Client: The target is a winged helix DNA-binding domain-containing protein from Pseudomonadota, with the sequence MNLHFDEMISAPCRLGILATLVPGIPVSFTEMKTATSLSDGNLHVQTRKLADVGYIRIDKVKRGRRSVTEFQITELGLDRLKLYVMKLKQVLDGATGETRPAGGSRPRDDSAVWA
The starting binder is a nanobody, numbered sequentially along the chain: QVQLVESGGGLVQAGGSLRLSCAVSGRISSTDLVGWFRQAPGKEREFVAGILWSSGKTYVADSAKGRFTISRDNAKNSVYLQMDSLKPEDTALYYCAADVPEDSSSGPYGSIKPYWGQGTQVTVSS

Predicted structure:
């Protein structure tokens, strides 16, 4: 059976945007540029794509006399990112539905320690 | 191929209700997330609500919480959006969409690809 990866998440630019938003705190356009090193135009395009599928929310908020664009991950976006990560772990473990404990002389823990 | 057919749109007064339907056909057992998006004139398309086909877990955008409910009927292969307490701001073309896993023909890894319906118009008069 093939594993299926979400193409919206797989793109390096969009993965970086989502990773920055994982804490669940709103991130401004300027802060996101710093975190991802994306150009203004590219960041605008990529965040719009994520918003179009419901993975992030884009808000304009007043900060003093200025209007600031902020991004926040949605519950859907976070759940889809978690699913993406779980699928990637399946590849790393070499078996569907299993996790690999740390090798060698590491503690003999299940995957819950590593999550 | 997955096919999505929307119905149930129309004209309604503010405060009224409509129920949108999305009939899903084709690779139904492969369908993962089915949801509703909307696009008002001059605005960007936005997510409204979604439901995971397998588990029934739902997601509802903040603008629709408390007013819109998404549900599914596996026997009819359909997803419904019940829209209550409608406002003029809800006026939009509503699209059904589905995320469908696609196998690779030459390898062990595939992708998830969105499929879109044609849309159904909802107009809320004040």
């Amino acid at each position: 059976m093939n594993l299926h990866f979400d193409e919206m998440i797989s793109a390096p630019c969009r993965l970086g945007i989502l990773a920055t938003l994982v804490p669940g705190i709103p991130v401004s356009f300027t802060e996101m540029k710093t975190a991802t090193s994306l150009s203004d135009g590219n960041l605008h395009v990529q965040t719009r794509k994520l918003a179009d599928v419901g993975y992030i929310r884009i808000d304009k908020v007043k900060r003093g006399r200025r209007s600031v664009t902020e991004f926040q991950i949605t519950e859907l976006g976070l759940d889809r990112l978690k699913l993406y990560v779980m699928k990637l772990k399946q590849v790393l473990d070499g078996a569907t539905g299993e996790t690999r404990p740390a090798g060698g002389s590491r503690p003999r823990d299940d995957s819950a320690v590593w999550a | 191929q997955v096919q999505l057919v929307e119905s149930g749109g129309g004209l309604v007064q503010a405060g009224g209700s409509l129920r949108l339907s999305c009939a899903v056909s084709g690779r139904i057992s492969s369908t993962d997330l089915v949801g509703w998006f909307r696009q008002a004139p001059g605005k960007e398309r936005e997510f409204v609500a979604g439901i995971l086909w397998s588990s029934g877990k739902t997601y509802v955008a903040d603008s629709a919480k408390g007013r819109f409910t998404i549900s599914r009927d596996n026997a009819k292969n359909s997803v419904y959006l019940q829209m209550d307490s409608l406002k003029p701001e809800d006026t939009a073309l509503y699209y059904c969409a589905a995320d469908v896993p696609e196998d690779s023909s030459s390898g062990p890894y595939g992708s998830i690809k969105p499929y879109w319906g044609q849309g159904t118009q909802v107009t809320v008069s004040s």
Every structure here, and every gain, loss or tie, is a computed estimate rather than a laboratory measurement. Take P101Y first, in CDR3. Is it an upgrade?

Consultant: No, more of a sidegrade: predicted binding is about the same, so the template keeps P101. In the template, P101 packs against the target's H4. In the variant the modelled pose shifts, and Y101 rests on N2 instead. The shift also costs the salt bridges that the binder's D32 and D99 make with the target's R80, plus E44's packing on R48. The larger aromatic side chain may find a new surface, but probably at the expense of those charge pairs.

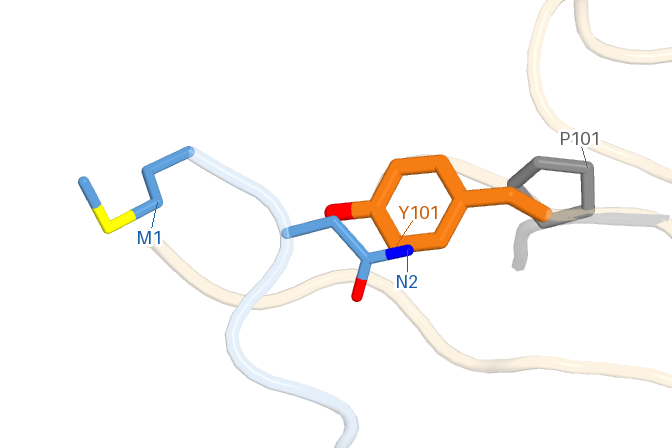
Close-up of P101Y, with the old binder laid onto the new pose: the old side chain is gray, the new one orange, and target residues M1 and N2 are blue. The close-ups each come from a single predicted structure, whose polar contacts are dashed; the description keeps to bonds found in a majority of the models.

Client: Next, a double mutation on the same template: K57G in CDR2 with Y109F in CDR3. In terms of binding, is this variant an improvement or a regression?

Consultant: A regression, by prediction, so neither mutation is kept. K57 forms salt bridges with two acidic target residues, E75 and D79, and G57 makes no steady contact. Y109 packs on L3, F5 and V91, while F109 keeps only F5. Glycine has no side chain to carry a charge, which plausibly hurts, but the two mutations came together and this design can't divide the blame.

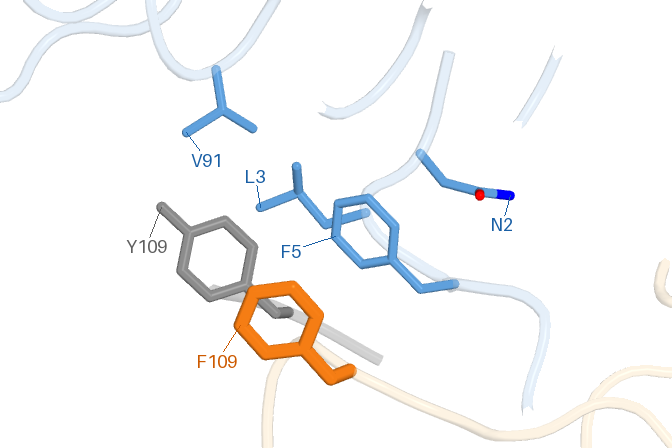
Close-up of Y109F from the K57G, Y109F design, with target residues N2, L3, F5 and V91.

Client: What about K57T alone? Would it tighten or loosen the grip on the target?

Consultant: Loosen it, according to the model; the template stays as it was. T57 has no steady target contact, so the salt bridges to E75 and D79 disappear. The D32 salt bridge with R80 is lost as well, although D32 itself is unchanged. The likely reason is charge: threonine is polar but neutral, and can't replace lysine opposite two acids.

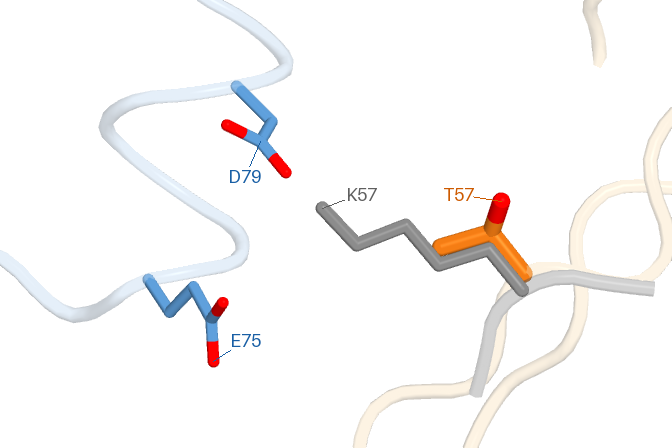
Close-up of K57T, with target residues E75 and D79.

Client: Now another pair: L33F in CDR1 and D99R in CDR3. Give a verdict: tighter, looser, or same binding?

Consultant: Tighter, as predicted, and both mutations go into the template. F33 packs on the target's L76, just as L33 did. Position 99 changes more. D99 pairs with R80; R99 instead forms a salt bridge with D6 and an H-bond to Y55, though it now sits near the like-charged R80. Elsewhere, R45 gains a backbone H-bond to R48 and L52 packs on R80, while I112 loses a backbone H-bond with F5. The reversed charge finding an acidic partner may help, but the gain belongs to the pair, not to either mutation alone.

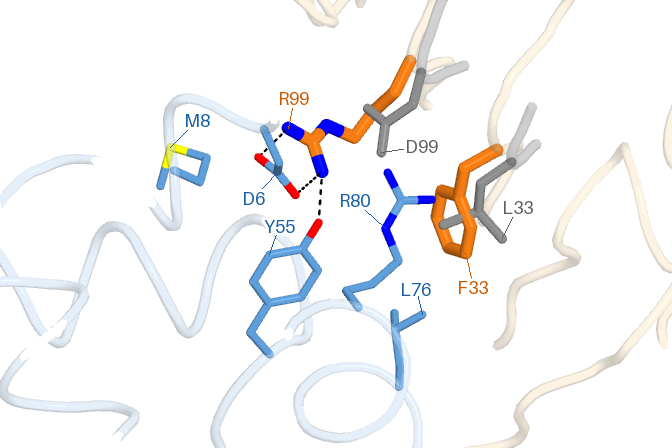
Close-up of D99R and L33F, with target residues D6, M8, Y55, L76 and R80.

Client: Try P101Y again, this time on the template carrying F33 and R99. Is it an upgrade?

Consultant: Yes, an upgrade in the predictions, and Y101 joins the template. Here Y101 packs on H4, the same residue P101 touches, rather than moving to N2 as it did in the starting background. Around it, S104 and G107 gain backbone H-bonds to N2 and R99 packs on V53, while I112 gives up its packing on H4. A tyrosine offers more surface than a proline, which may help now that the contact with H4 is kept. The same mutation was neutral before, so its value seems to depend on its surroundings.

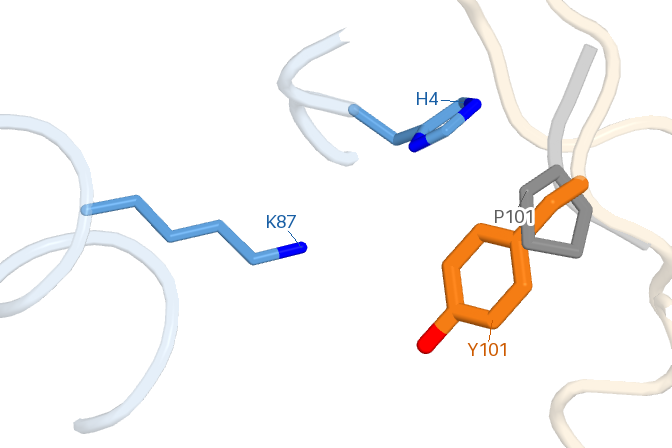
Close-up of P101Y on the template with F33 and R99, with target residues H4 and K87.

Client: L52I, in CDR2. Is that variant an improvement or a regression over the template?

Consultant: Neither; it is expected to perform on par, and L52 stays. L52 makes only marginal contact with the target's R80, and I52 makes similarly light contact with R80 and L76. Leucine and isoleucine are close in size and both nonpolar, so a small effect at the edge of the interface is unsurprising.

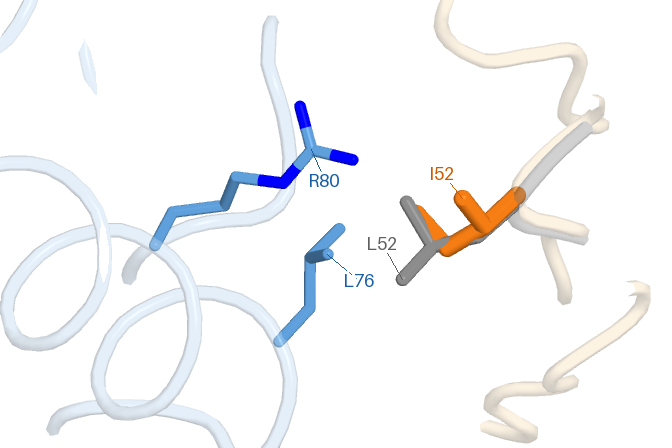
Close-up of L52I, with target residues L76 and R80.

Client: T31I, in CDR1. Would it tighten or loosen the grip?

Consultant: Loosen it, by prediction, so T31 stays. Neither T31 nor I31 holds a steady contact with the target. The changes lie elsewhere and run both ways: R45 loses a salt bridge with D52, F37 its packing on G54 and R99 its packing on V53, while Y109, G110 and I112 gain contacts with V91 and F5. That mixed picture doesn't clearly explain the result.

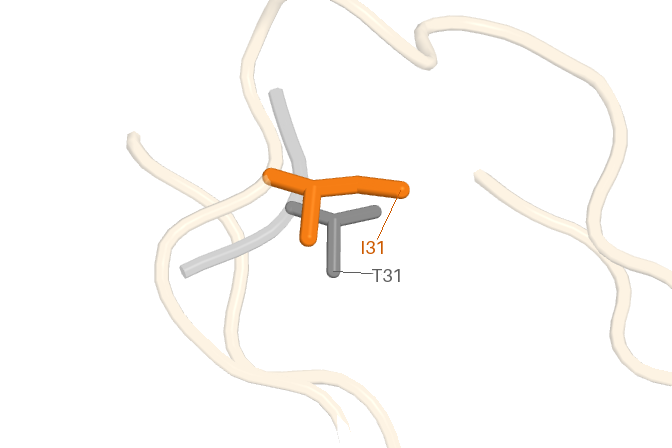
Close-up of T31I, where no target residue is close enough to be drawn.

Client: Consider K57Y in CDR2 together with D103N in CDR3. Tighter, looser, or same binding?

Consultant: Looser, and by a wide margin in the predictions; the template is unchanged. K57 pairs with E75 and D79, while D103 packs on N2 and H-bonds to H4. For the double mutant, the model can't settle on a reliable binding arrangement, so there are no new contacts to interpret. Tyrosine does lack the lysine's positive charge, which may matter beside two acids, but the mutations weren't separated here.

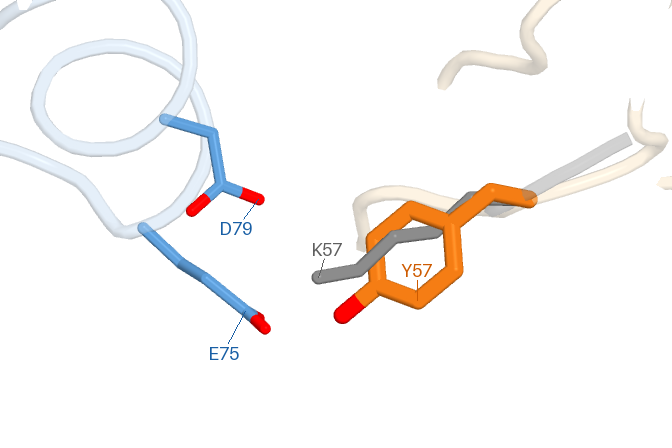
Close-up of K57Y from the K57Y, D103N design, laid onto the earlier design's pose, with target residues E75 and D79.

Client: P114Q, near the end of CDR3. Is it an upgrade?

Consultant: Yes, a predicted upgrade, and Q114 is carried forward. P114 has no steady contact with the target. Q114's side chain H-bonds to the backbone of D52, and the neighbouring W116 now packs on D52 too. R99 loses its packing on V53. The probable benefit is that a polar side chain can form an H-bond where proline's cannot.

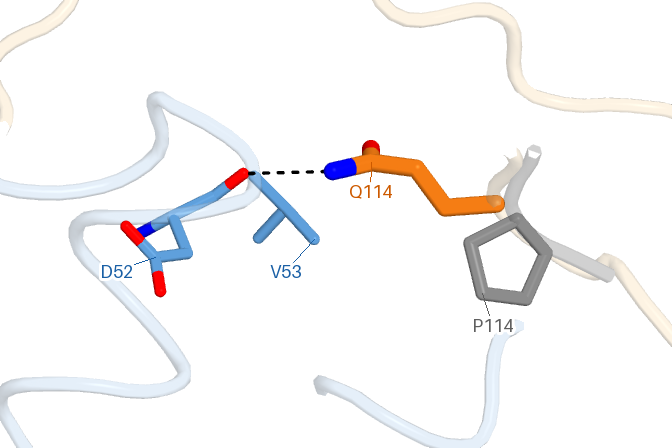
Close-up of P114Q, with target residues D52 and V53.

Client: Now D103N with S104P, adjacent residues in CDR3. Improvement or regression?

Consultant: Neither; the pair is predicted to match the template, which keeps D103 and S104. N103 retains the H-bond to H4 but loses D103's packing on N2. P104 only grazes N2, where S104 makes a backbone H-bond, and G107's backbone H-bond to N2 goes too. Asparagine is polar like aspartate, which may be enough to hold H4. Why the losses around N2 cost so little isn't clear from the contacts.

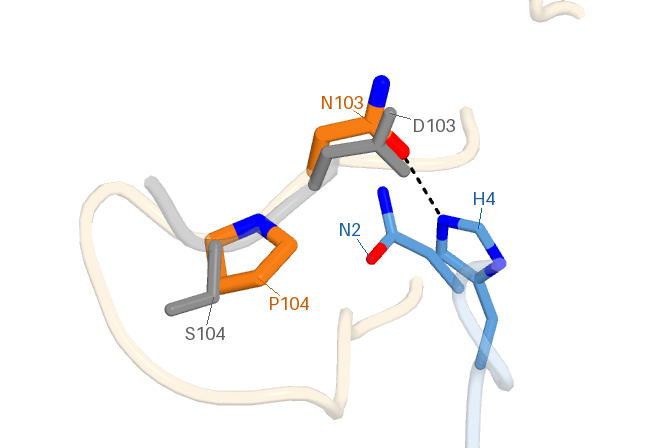
Close-up of D103N and S104P, with target residues N2 and H4.

Client: Y59N, in CDR2. Would it tighten or loosen the grip?

Consultant: Loosen it, severely, by prediction, so Y59 stays. Y59 packs on E75, L76 and D79 and also H-bonds to D79. With N59, the model no longer gives a dependable binding pose. Asparagine is much smaller and not aromatic, so it probably can't cover the same surface.

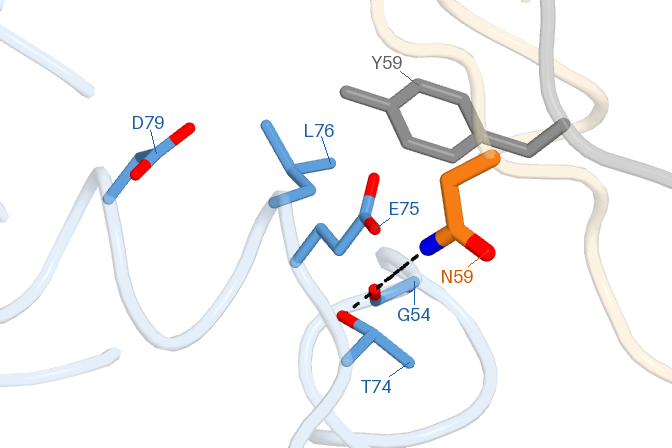
Close-up of Y59N, with target residues G54, T74, E75, L76 and D79.

Client: Then Y59M, with a larger, nonpolar side chain. Tighter, looser, or same?

Consultant: Looser, again by a large predicted margin, and Y59 remains. M59 still packs on E75, L76 and D79, but the H-bond to D79 is gone. Nearby, K57 loses its salt bridge with D79 and F47 its packing on L76, while Q114 gains packing on V53. Packing at 59 alone seems insufficient; the missing polar group is a likely part of the reason.

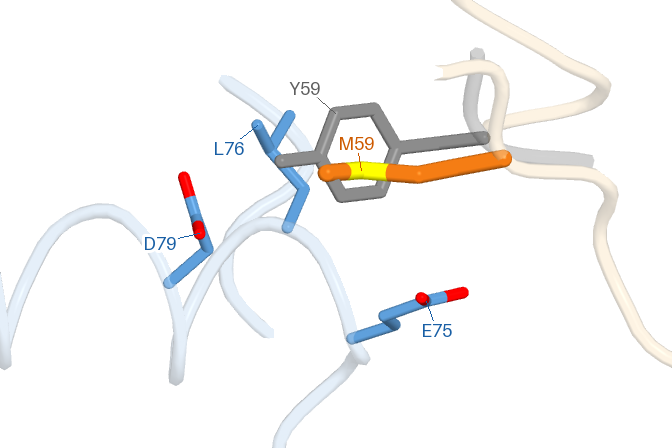
Close-up of Y59M, with target residues E75, L76 and D79.

Client: Y109L, in CDR3. Is it an upgrade?

Consultant: No, more of a sidegrade in the predictions, so Y109 is retained. In this template Y109 packs on L3 and F5; L109 keeps L3 and lets go of F5. Leucine is still nonpolar, which may suffice against L3.

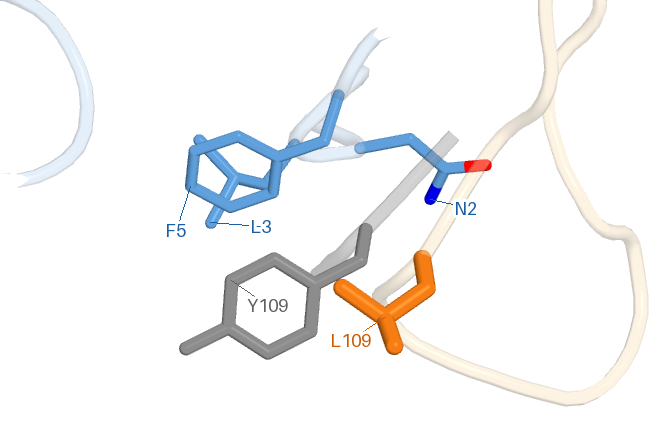
Close-up of Y109L, with target residues N2, L3 and F5.

Client: K57T once more, on the template that now has F33, R99, Y101 and Q114. Improvement or regression?

Consultant: Neither; it is predicted to perform on par, and K57 stays. The local change is the same as before: K57's salt bridges to E75 and D79 vanish, and T57 makes no steady contact. In the starting background this mutation was a predicted regression, and there the D32 salt bridge with R80 went as well, a loss not seen here. Perhaps the newer template leans less on K57, but the contacts don't prove it.

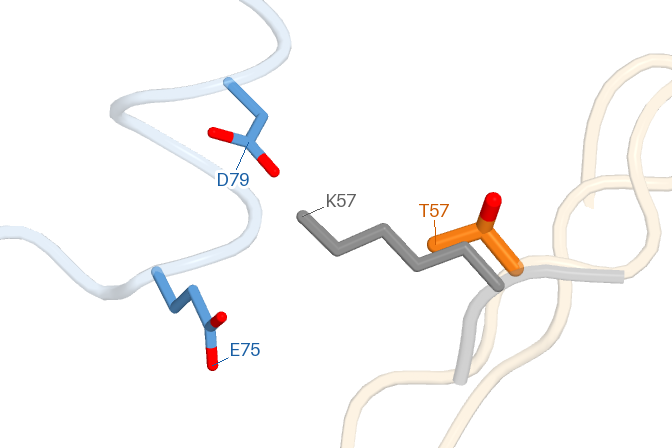
Close-up of K57T on the template with F33, R99, Y101 and Q114, with target residues E75 and D79.

Client: Y59L in CDR2 together with R99L in CDR3. Would that tighten or loosen the grip?

Consultant: Loosen it, drastically, in the model's estimate; neither mutation is adopted. Y59 brings its packing and the H-bond to D79, and R99 a salt bridge with D6. The double mutant has no trustworthy modelled pose. Leucine can supply neither the H-bond nor the charge, a plausible reason for the drop, though the design doesn't show how much each position contributes.

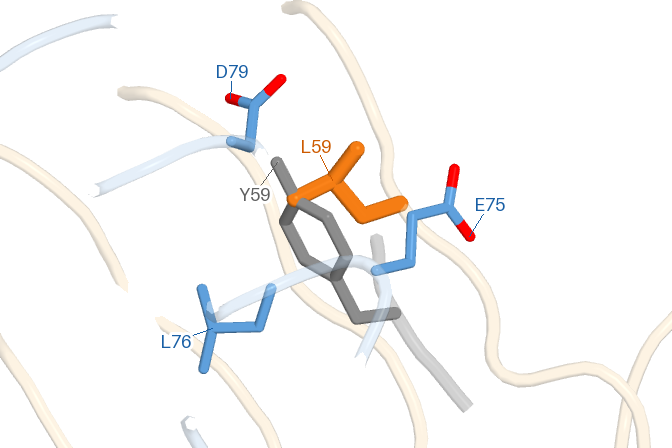
Close-up of Y59L from the Y59L, R99L design, with target residues E75, L76 and D79.

Client: And R99H alone: tighter, looser, or same binding?

Consultant: Same, by prediction, so R99 is kept. H99 gives up the salt bridge with D6, but packs on V53, Y55 and R80 and H-bonds to R80 and to the backbone of V53. Elsewhere, Q114 gains packing on V53, while F47, G107 and W116 lose contacts with L76, N2 and D52. Histidine is both polar and aromatic, so its new contacts may offset the lost ones.

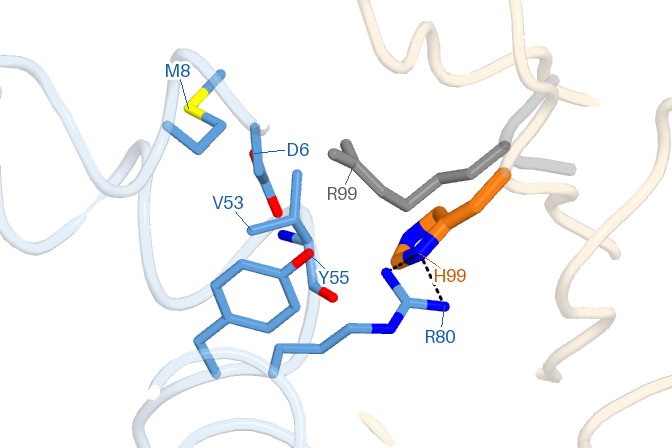
Close-up of R99H, with target residues D6, M8, V53, Y55 and R80.

Client: Which design stands as the best, then?

Consultant: The template carrying L33F, D99R, P101Y and P114Q, predicted to bind far better than the starting nanobody. Its sequence is QVQLVESGGGLVQAGGSLRLSCAVSGRISSTDFVGWFRQAPGKEREFVAGILWSSGKTYVADSAKGRFTISRDNAKNSVYLQMDSLKPEDTALYYCAARVYEDSSSGPYGSIKQYWGQGTQVTVSS

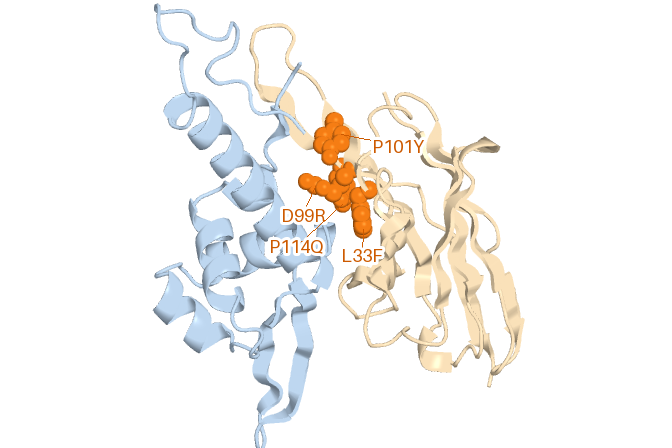
The whole final complex, with the target pale blue, the binder pale orange, and the side chains that differ from the start shown as orange spheres.

Client: So what does this target want from a binder?

Consultant: Above all, the predictions favor keeping tyrosine at 59, facing E75, L76 and D79. It combines an aromatic surface with an H-bond, and asparagine and methionine each fare far worse; leucine does too, though only alongside R99L. Next to it, 57 suits a positive charge opposite E75 and D79. Threonine there is costly in the starting background yet neutral later, so lysine is the safer choice rather than a strict need.

At 99, arginine can pair with D6, and histidine does as well through other contacts. Arginine arrived with F33, which packs on L76, so their credit stays shared. Tyrosine at 101 is favored against H4, but only once those two are in place. At 114, a polar side chain that reaches D52's backbone is favored over proline.

Position 109 accepts leucine in place of tyrosine against L3, and 52 accepts isoleucine. Asparagine at 103 is tolerated alongside P104. What to avoid is shrinking Y59 or stripping its polar group, discarding K57's charge without a good reason, and placing isoleucine at 31, where the predicted loss remains unexplained.